A nanobody against an archaeal nucleotidyltransferase domain-containing protein

The surface this nanobody covers is made of the target's N-terminal loop, the helix that follows it and a helical stretch from further along the chain, and it mixes hydrophobic side chains with acidic and basic ones. The target is a nucleotidyltransferase domain-containing protein from Archaea, and the binder is a VHH of 120 residues. All the structures here are computed models, and the effects on binding are predicted from them rather than measured.

Target sequence: MITILKPGYFKIMQLFYKDKTVKLHLREIARRTKLHEPSVSRFLSSLEKDQMLKSEKDGNLKKYSVKKGLRAYFLFEAIDLDRFEKLPSIRRNAIKTYLDNLPEKPIFAVLFGSTVKGTYKEDSDIDILIITNKKISAKKAEKETDALTAMKISTFQMTYKDFLTELKMKEDKVVQSAINSGYPLINHIQYYEVLYDERI

Starting binder: QVQLVESGGGLVQAGGSLRLSCAASGFTTRVPLMGWYRQAPGKQRELVAAITSSGRTLYADFVEGRFTISRGNAKNTVYLQMNSLSVEDTAVYYCATFREIDEDDFEDYWGQGTQVTVSS

In silico complex, binder last:
């Protein structure tokens, strides 16, 4: 368990964080991370030993992918928390106000859209997908957030049952955008467990 | 400017306890992850415990419930409560964190280490 706080290992794990289904050869990992191939070989061996990655052979080639488990998910949570902390304080405060004013805590809340892509303007909406047991009204949370922070939240909502179905069906473009480019704001470990169990 | 300072190491008898402290300064925001590592003579440095800015913890298997990592009230302060110490826990203990300085570019920060020696 030596790898979790070293930059070279983080660079490699970022590739899998950005595309959670990807399977990559050593040369492609080296190319994308701009790391020397012998170093990448050592890092991949350590990440596999630490149960962060797994590999499989297909003829002459060895492909690496995320190994399901707490160790990978813990790292993904740390990355999510870092991304959130780096948002401008007005957007962070707006998101916190919104979540605090929902009528109940959602199972998941996923930040996505221009805020996560870095393409937002100062007055752009903040897009949040909430996953709940039953449909709830977010209108009060949106109004309180606008009143207190002058930021507009656009709520997208899906029930947990429908979310599990959508993970397999992959038909809702909004939900798929939130999964592919967004990140959870709460319950990070459980979110990644569900993704890897149901979609990946 | 960034500085991690460990304290609380020392000599203790087997079965005893120690509390390590780490204060990180020079950061303008909370860091997303802080951790404790150790290096015994002739061994590679290994993770002992890590904690996120939200308080989620991760422990190495050899900890076996004996150690507890926690955050302090001060920004970027962490503790390691070590109970039921054995000779095998003798090592230099390091506090560490990282920061993303650019997309896909990271910088790690380490303290100088504090010696923990467990006598039988």

Residues are numbered sequentially along each chain, not by an antibody scheme. In the starting design, the binder's Leu33, Ala50, Thr52, Arg56 and Leu58 gather around target Phe74, while its Leu33, Tyr37 and Phe98 meet target Leu5. CDR3 lies across target Pro7, Phe10 and Gln14, and its acidic residues pair with target Lys11, Lys18 and Lys86. Each step makes one mutation in the best design so far, the incumbent, and is compared with it.

1. Arg30→Ile in CDR1 appears in the model to have no real effect on binding. The arginine only grazes target Glu85, and the isoleucine finds no lasting partner. A basic residue near an acidic one can look important, but this pairing probably contributes little. The starting design remains the incumbent.

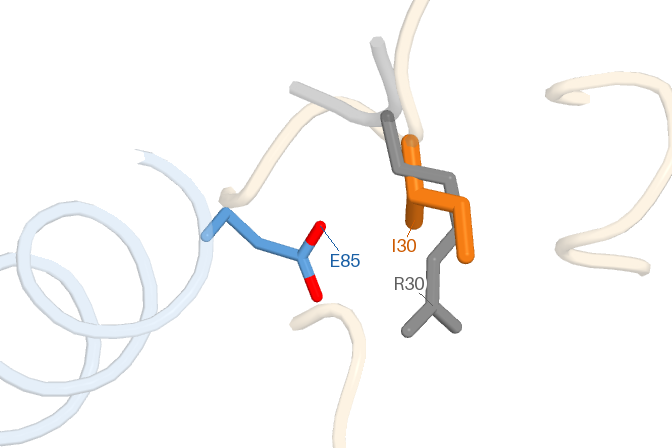
Arg30→Ile near target Glu85, with the old side chain in gray, the new one in orange and the target's residues in blue. Only one of the repeated predictions is pictured each time, with dashes for its possible hydrogen bonds; the text follows the consensus of the predictions, so the two can differ.

2. Gly35→Arg in CDR1: predicted binding deteriorates sharply versus the incumbent. The glycine sits just within reach of target Leu5, and with arginine there the binder can no longer be placed reliably on the target. The likely reason is that a long, charged side chain has no room so close to the target's N-terminal loop. Gly35 stays.

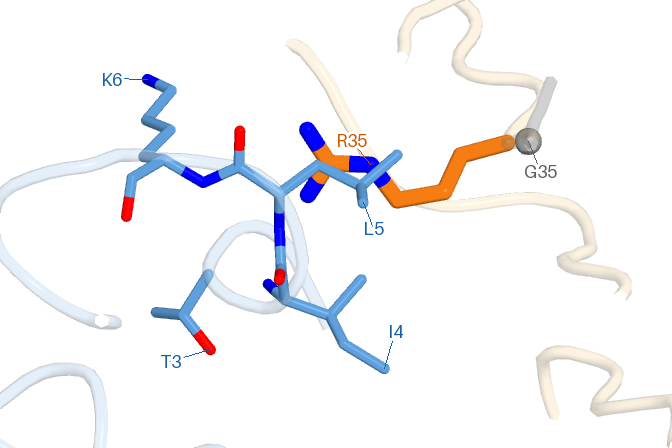
Gly35→Arg, laid onto the earlier design's pose, with target Thr3, Ile4, Leu5 and Lys6.

3. Relative to the incumbent, Asp108→Arg in CDR3 makes the nanobody a poorer predicted binder. The aspartate rests against target Pro7, whereas the variant's placement is too uncertain to assign contacts. A positive charge may be unwelcome near target Lys6, or the longer side chain may simply fit badly. The mutation is dropped.

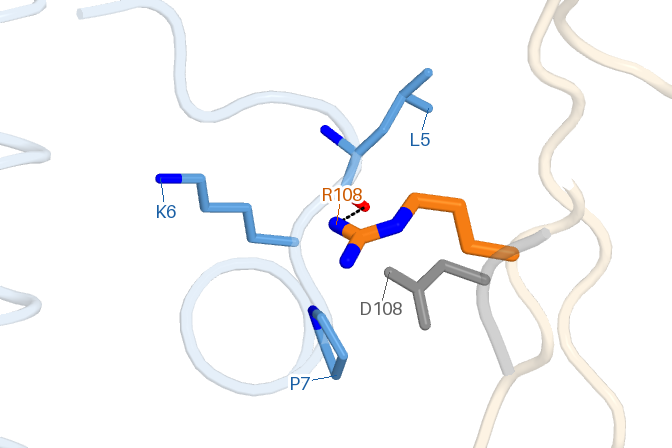
Asp108→Arg beside target Leu5, Lys6 and Pro7.

4. After Phe106→Leu in CDR3, the binder is expected to show about the same affinity as the incumbent. The phenylalanine lies against target Pro7, Phe10 and Gln14, and leucine keeps the first two. Elsewhere, binder Glu103 gains a backbone hydrogen bond to target Gln14, while binder Phe98 loses touch with target Phe10. A smaller hydrophobic side chain seems adequate here, but it offers no advantage, so Phe106 is retained.

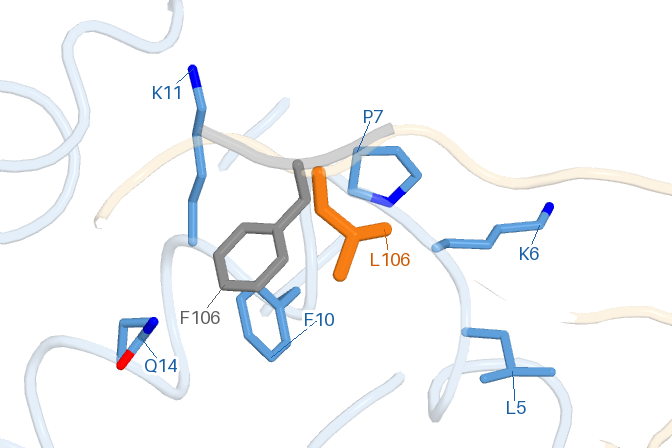
Phe106→Leu among target residues including Pro7, Phe10 and Gln14.

5. For Ser53→Asp in CDR2, the computed result is a large loss of binding relative to the incumbent. The serine makes only glancing contact with target Leu81, and the aspartate variant has no well-defined bound arrangement. So light a contact hardly accounts for the loss. More plausibly, a carboxylate is costly beside a leucine on a helix that already carries acidic residues such as target Glu85. Ser53 stays.

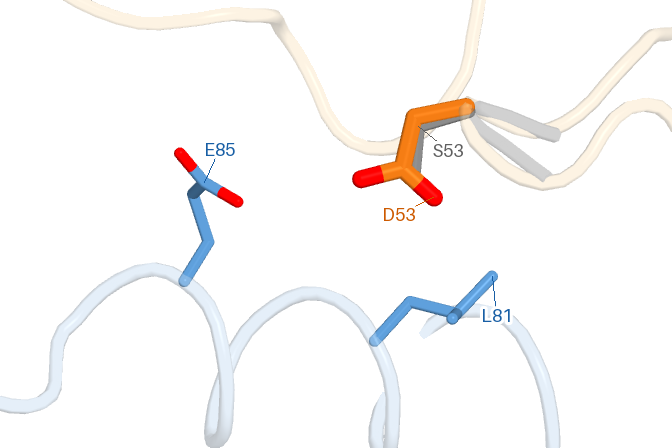
Ser53→Asp, laid onto the earlier design's pose, with target Leu81 and Glu85.

6. Leu33→Arg in CDR1 is expected to lower affinity greatly. The leucine touches target Ile4, Leu5 and Phe74, bridging the N-terminal loop and the neighboring helix. With arginine, no dependable model of the complex emerges. The substitution presumably gives up that hydrophobic packing and also pushes a charge into nonpolar surroundings, where it would have to shed its water. The incumbent keeps Leu33.

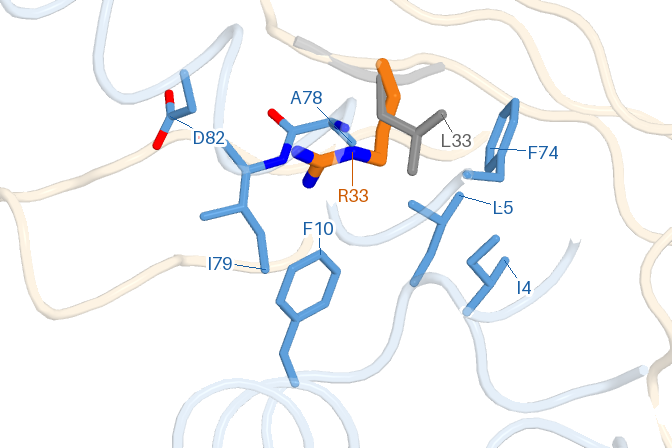
Leu33→Arg, laid onto the earlier design's pose, with target residues including Ile4, Leu5, Phe74 and Ala78.

7. Glu103→Phe in CDR3 appears to make little difference to modelled binding. The glutamate has no consistent partner in this design, and the phenylalanine leans on target Lys18. An aromatic ring can lie along a lysine's aliphatic stem, but contact with such a flexible side chain may be worth little. The mutation is not carried forward.

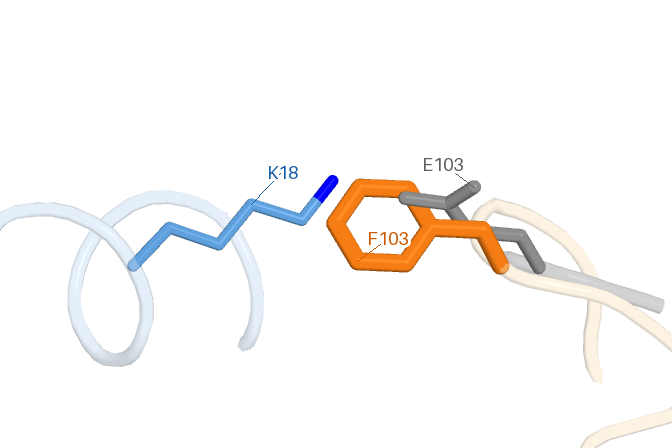
Glu103→Phe next to target Lys18.

8. Tyr59→Phe in CDR2: predicted binding holds steady versus the incumbent. Neither ring makes a persistent contact with the target, so removing the hydroxyl takes nothing evident from the interface. Its neighbor in the binder, Leu58, does touch target Phe74, which shows how different the roles of adjacent residues can be. Tyr59 remains.

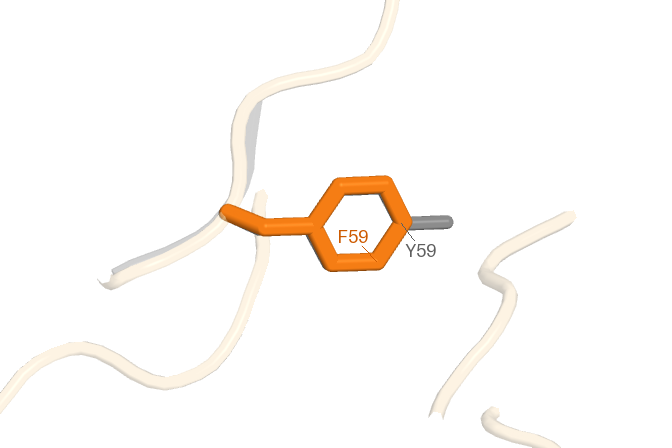
Tyr59→Phe, with no target residue close enough to be drawn.

9. Relative to the incumbent, Ser54→Ile in CDR2 gives a roughly equivalent binder in the prediction. The serine hydrogen-bonds to target Glu77 and sits against target Leu81. Isoleucine gives up the hydrogen bond and keeps the leucine contact, where its larger nonpolar surface may make up the difference. The incumbent is unchanged.

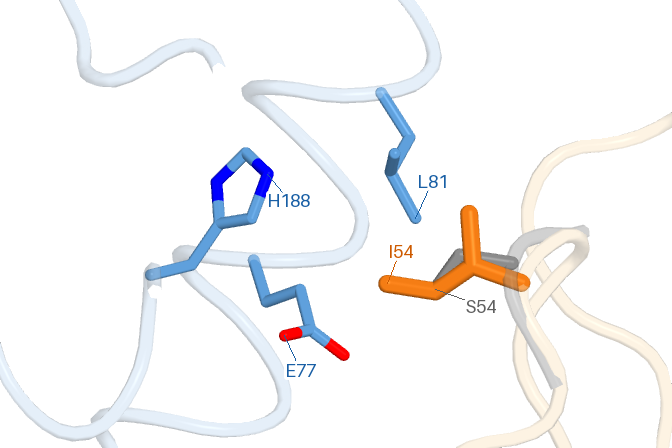
Ser54→Ile with target Glu77, Leu81 and His188.

10. After Ser53→Gly, the binder is predicted to lose affinity relative to the incumbent. The serine only brushes target Leu81, yet the glycine variant cannot be positioned with confidence, so the contacts do not explain the result. Glycine may leave CDR2 too flexible. Together with the larger loss for aspartate, this suggests that the position suits a small, neutral side chain, and serine is kept.

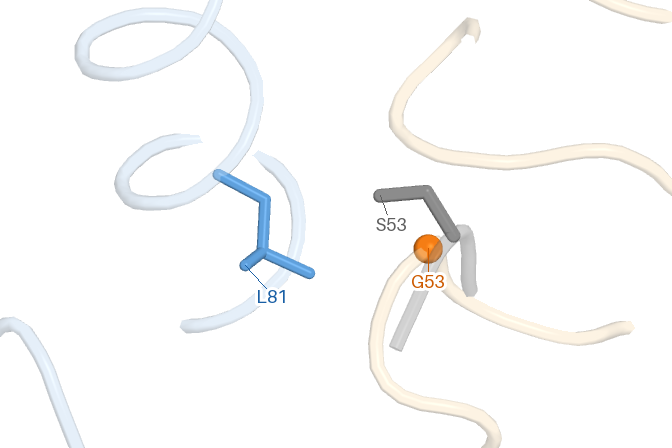
Ser53→Gly beside target Leu81.

11. For Pro32→Ala in CDR1, the computed result is a gain in binding over the incumbent. Proline contacts target Asp82, and alanine keeps that contact while also reaching target Leu81. Since the smaller residue touches more of the target, release from the proline ring's constraint may let the loop settle more closely against the helix. The Ala32 variant becomes the incumbent.

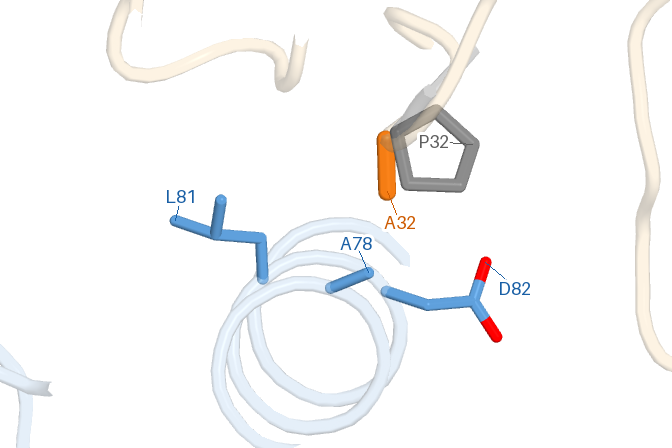
Pro32→Ala with target Ala78, Leu81 and Asp82.

12. Glu100→Leu in CDR3 is expected to raise affinity greatly. In the incumbent, the glutamate forms a salt bridge and a backbone hydrogen bond with target Lys86 and a hydrogen bond with target Gln14, but it also sits close to the like charge of target Asp82. Leucine fits against target Phe10 and Asp82, with backbone hydrogen bonds to both Asp82 and Lys86. Binder Phe106 meanwhile trades its contact with target Gln14 for one with target Lys6. Relief of the repulsion and the new hydrophobic packing probably outweigh the lost polar interactions, so a salt bridge is best judged along with its neighbors. Leu100 joins Ala32 in the incumbent.

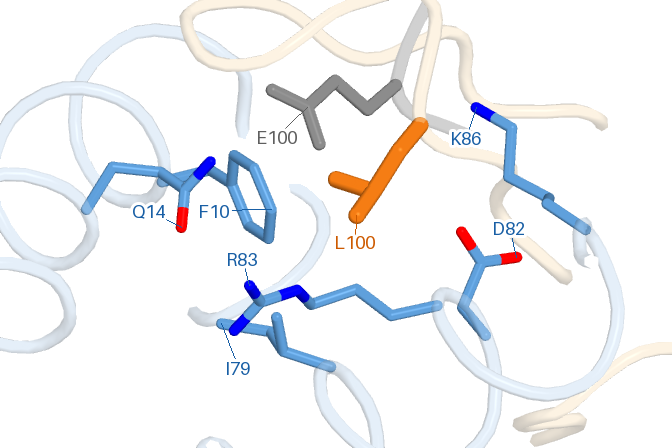
Glu100→Leu among target residues including Phe10, Gln14, Asp82 and Lys86.

13. Asp105→Leu in CDR3 appears to leave predicted binding where it is. The aspartate, which forms a salt bridge with target Lys11 in the starting design, only skims that lysine in the incumbent. Leucine makes an equally marginal contact with target Phe10. Neither side chain seems engaged enough to matter, and Asp105 stays.

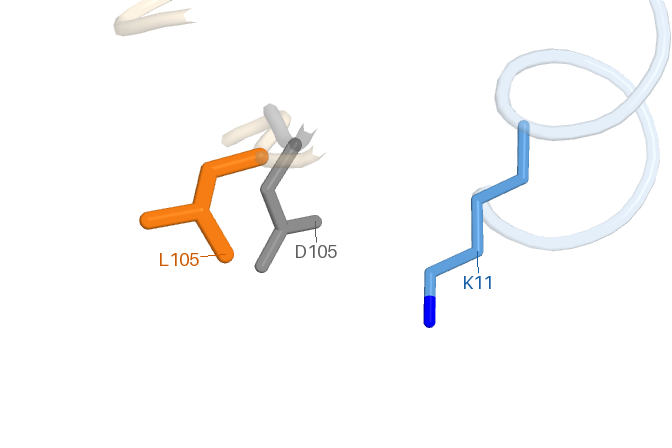
Asp105→Leu near target Lys11.

14. Leu100→Tyr: modelled binding deteriorates versus the incumbent. Tyrosine preserves the contact with target Asp82 and both backbone hydrogen bonds, but it leaves target Phe10 for target Ile79 and Arg83. Binder Asp102 and Asp105 gain backbone hydrogen bonds to target Gln14, binder Glu103 meets target Lys18, and binder Leu47 parts from target Ile2. The added contacts do not compensate, perhaps because the bulky, polar-tipped ring shifts the loop and misses the fit that leucine makes with Phe10. Leu100 is retained.

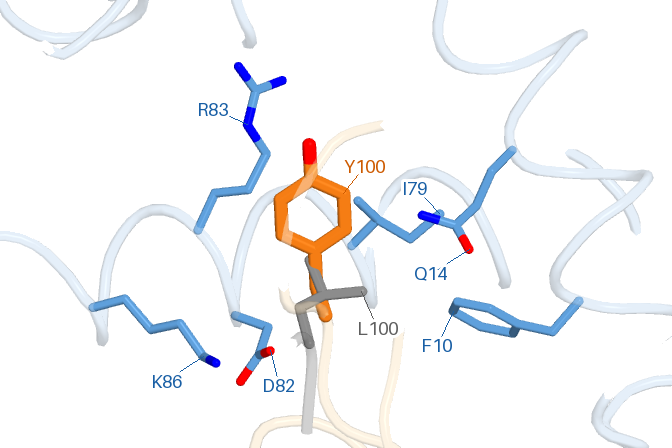
Leu100→Tyr among target residues including Phe10, Ile79, Asp82, Arg83 and Lys86.

15. Relative to the incumbent, Arg56→Ser in CDR2 makes the nanobody a better predicted binder. The arginine stretches over target Phe74, Glu77 and Ile189 and forms a salt bridge with Glu77. Serine still touches Phe74 and replaces the salt bridge with a hydrogen bond. In addition, binder Thr52 now lies against target Glu77, and binder Leu58 against target Arg71. The short side chain may let CDR2 draw closer while still giving the carboxylate a partner. Ser56 is carried forward with Ala32 and Leu100.

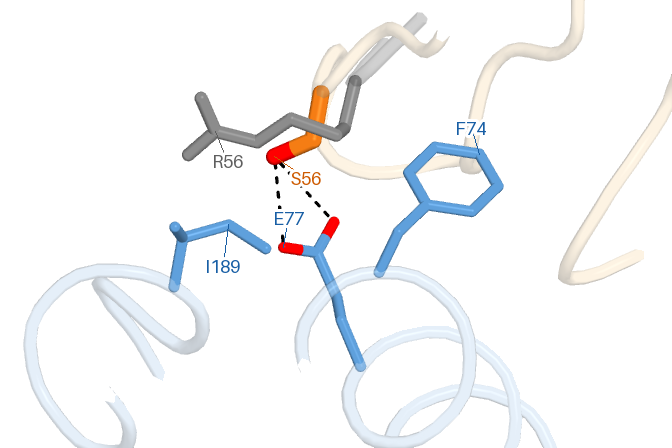
Arg56→Ser with target Phe74, Glu77 and Ile189.

16. After Ser56→Glu, the binder is expected to show lower affinity than the incumbent. Glutamate keeps the contact with target Phe74 and reaches target Ile189, but it puts a negative charge beside target Glu77, where serine offers a hydrogen bond. Repulsion is the likely cost. Length may count too, since arginine also trails serine despite its complementary charge. Ser56 stays.

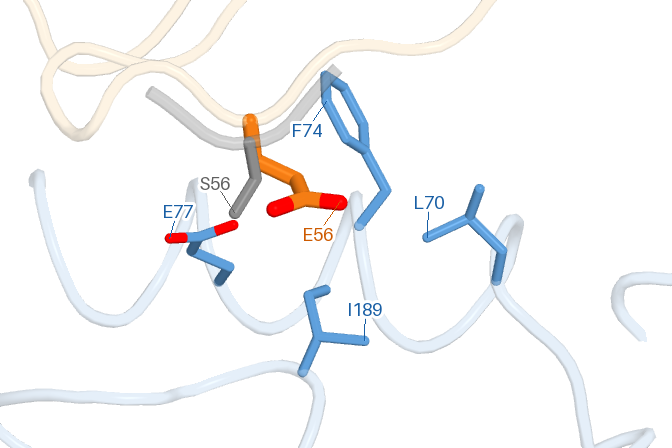
Ser56→Glu with target Leu70, Phe74, Glu77 and Ile189.

17. For Thr52→His in CDR2, the computed result is binding about on a par with the incumbent. Threonine contacts target Phe74, Glu77 and Leu81 and hydrogen-bonds to Glu77. Histidine touches the same residues, adds target Ala78 and hydrogen-bonds to the backbone of Phe74 instead. Binder Ile101 gains a backbone hydrogen bond to target Lys86, but binder Ala32 loses target Leu81 and Asp82, and binder Leu33 loses target Ala78. The larger ring seems to win its contacts at the expense of CDR1, and Thr52 is kept.

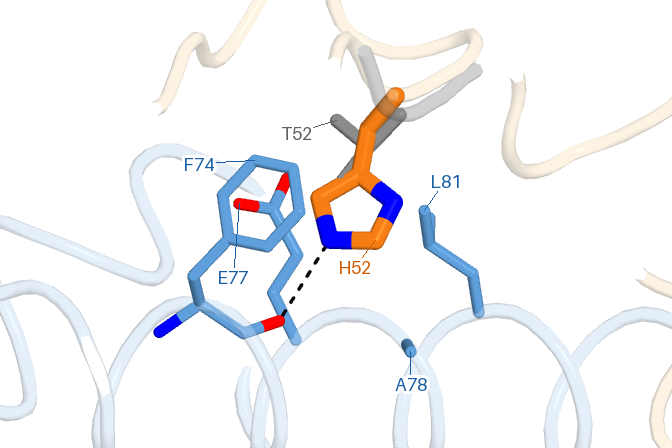
Thr52→His with target Phe74, Glu77, Ala78 and Leu81.

The best design overall is the incumbent from step 15, which carries Pro32→Ala, Glu100→Leu and Arg56→Ser. It is predicted to bind far better than the starting design, and its interface is modelled with confidence.

Final binder: QVQLVESGGGLVQAGGSLRLSCAASGFTTRVALMGWYRQAPGKQRELVAAITSSGSTLYADFVEGRFTISRGNAKNTVYLQMNSLSVEDTAVYYCATFRLIDEDDFEDYWGQGTQVTVSS

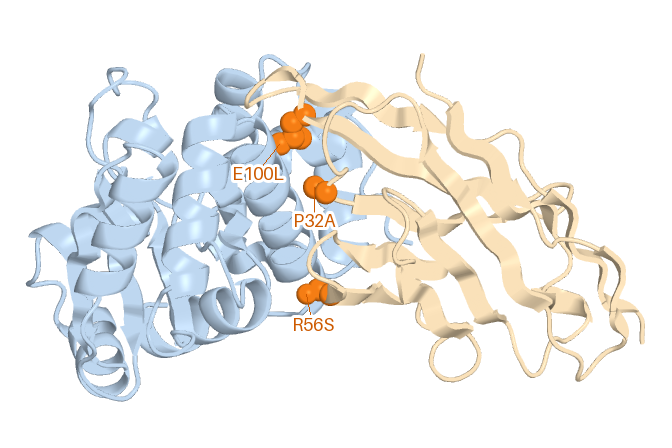
The whole final complex, with the target in pale blue, the binder in pale orange and the side chains that differ from the start as orange spheres.

What the predictions favor against this target is a hydrophobic center over its Leu5, Phe10, Phe74 and Ala78. In the final design, the binder's Leu33, Ala50 and Leu58 cover target Phe74, its Tyr37 and Phe98 meet target Leu5, and its Leu100 and Phe106 lie against target Phe10. Binder position 100 does best with leucine, ahead of both glutamate and tyrosine, while position 106 accepts either phenylalanine or leucine. The roles of Tyr37, Ala50, Leu58 and Phe98 rest on their modelled contacts alone.

Along the target helix that bears Glu77, Leu81 and Asp82, the predictions favor small, neutral binder residues: alanine at 32 and serine at 53 and 56. The binder's Thr52, Ser54 and Ser56 all hydrogen-bond to target Glu77, although histidine at 52 or isoleucine at 54 does about as well. Binder positions 30, 59, 103 and 105 are indifferent to the substitutions tried.

The changes to avoid, on these predictions, are arginine at binder positions 33, 35 and 108, glycine at 53, and acidic side chains at 53, 56 and 100, where they face a target helix that is already rich in negative charge.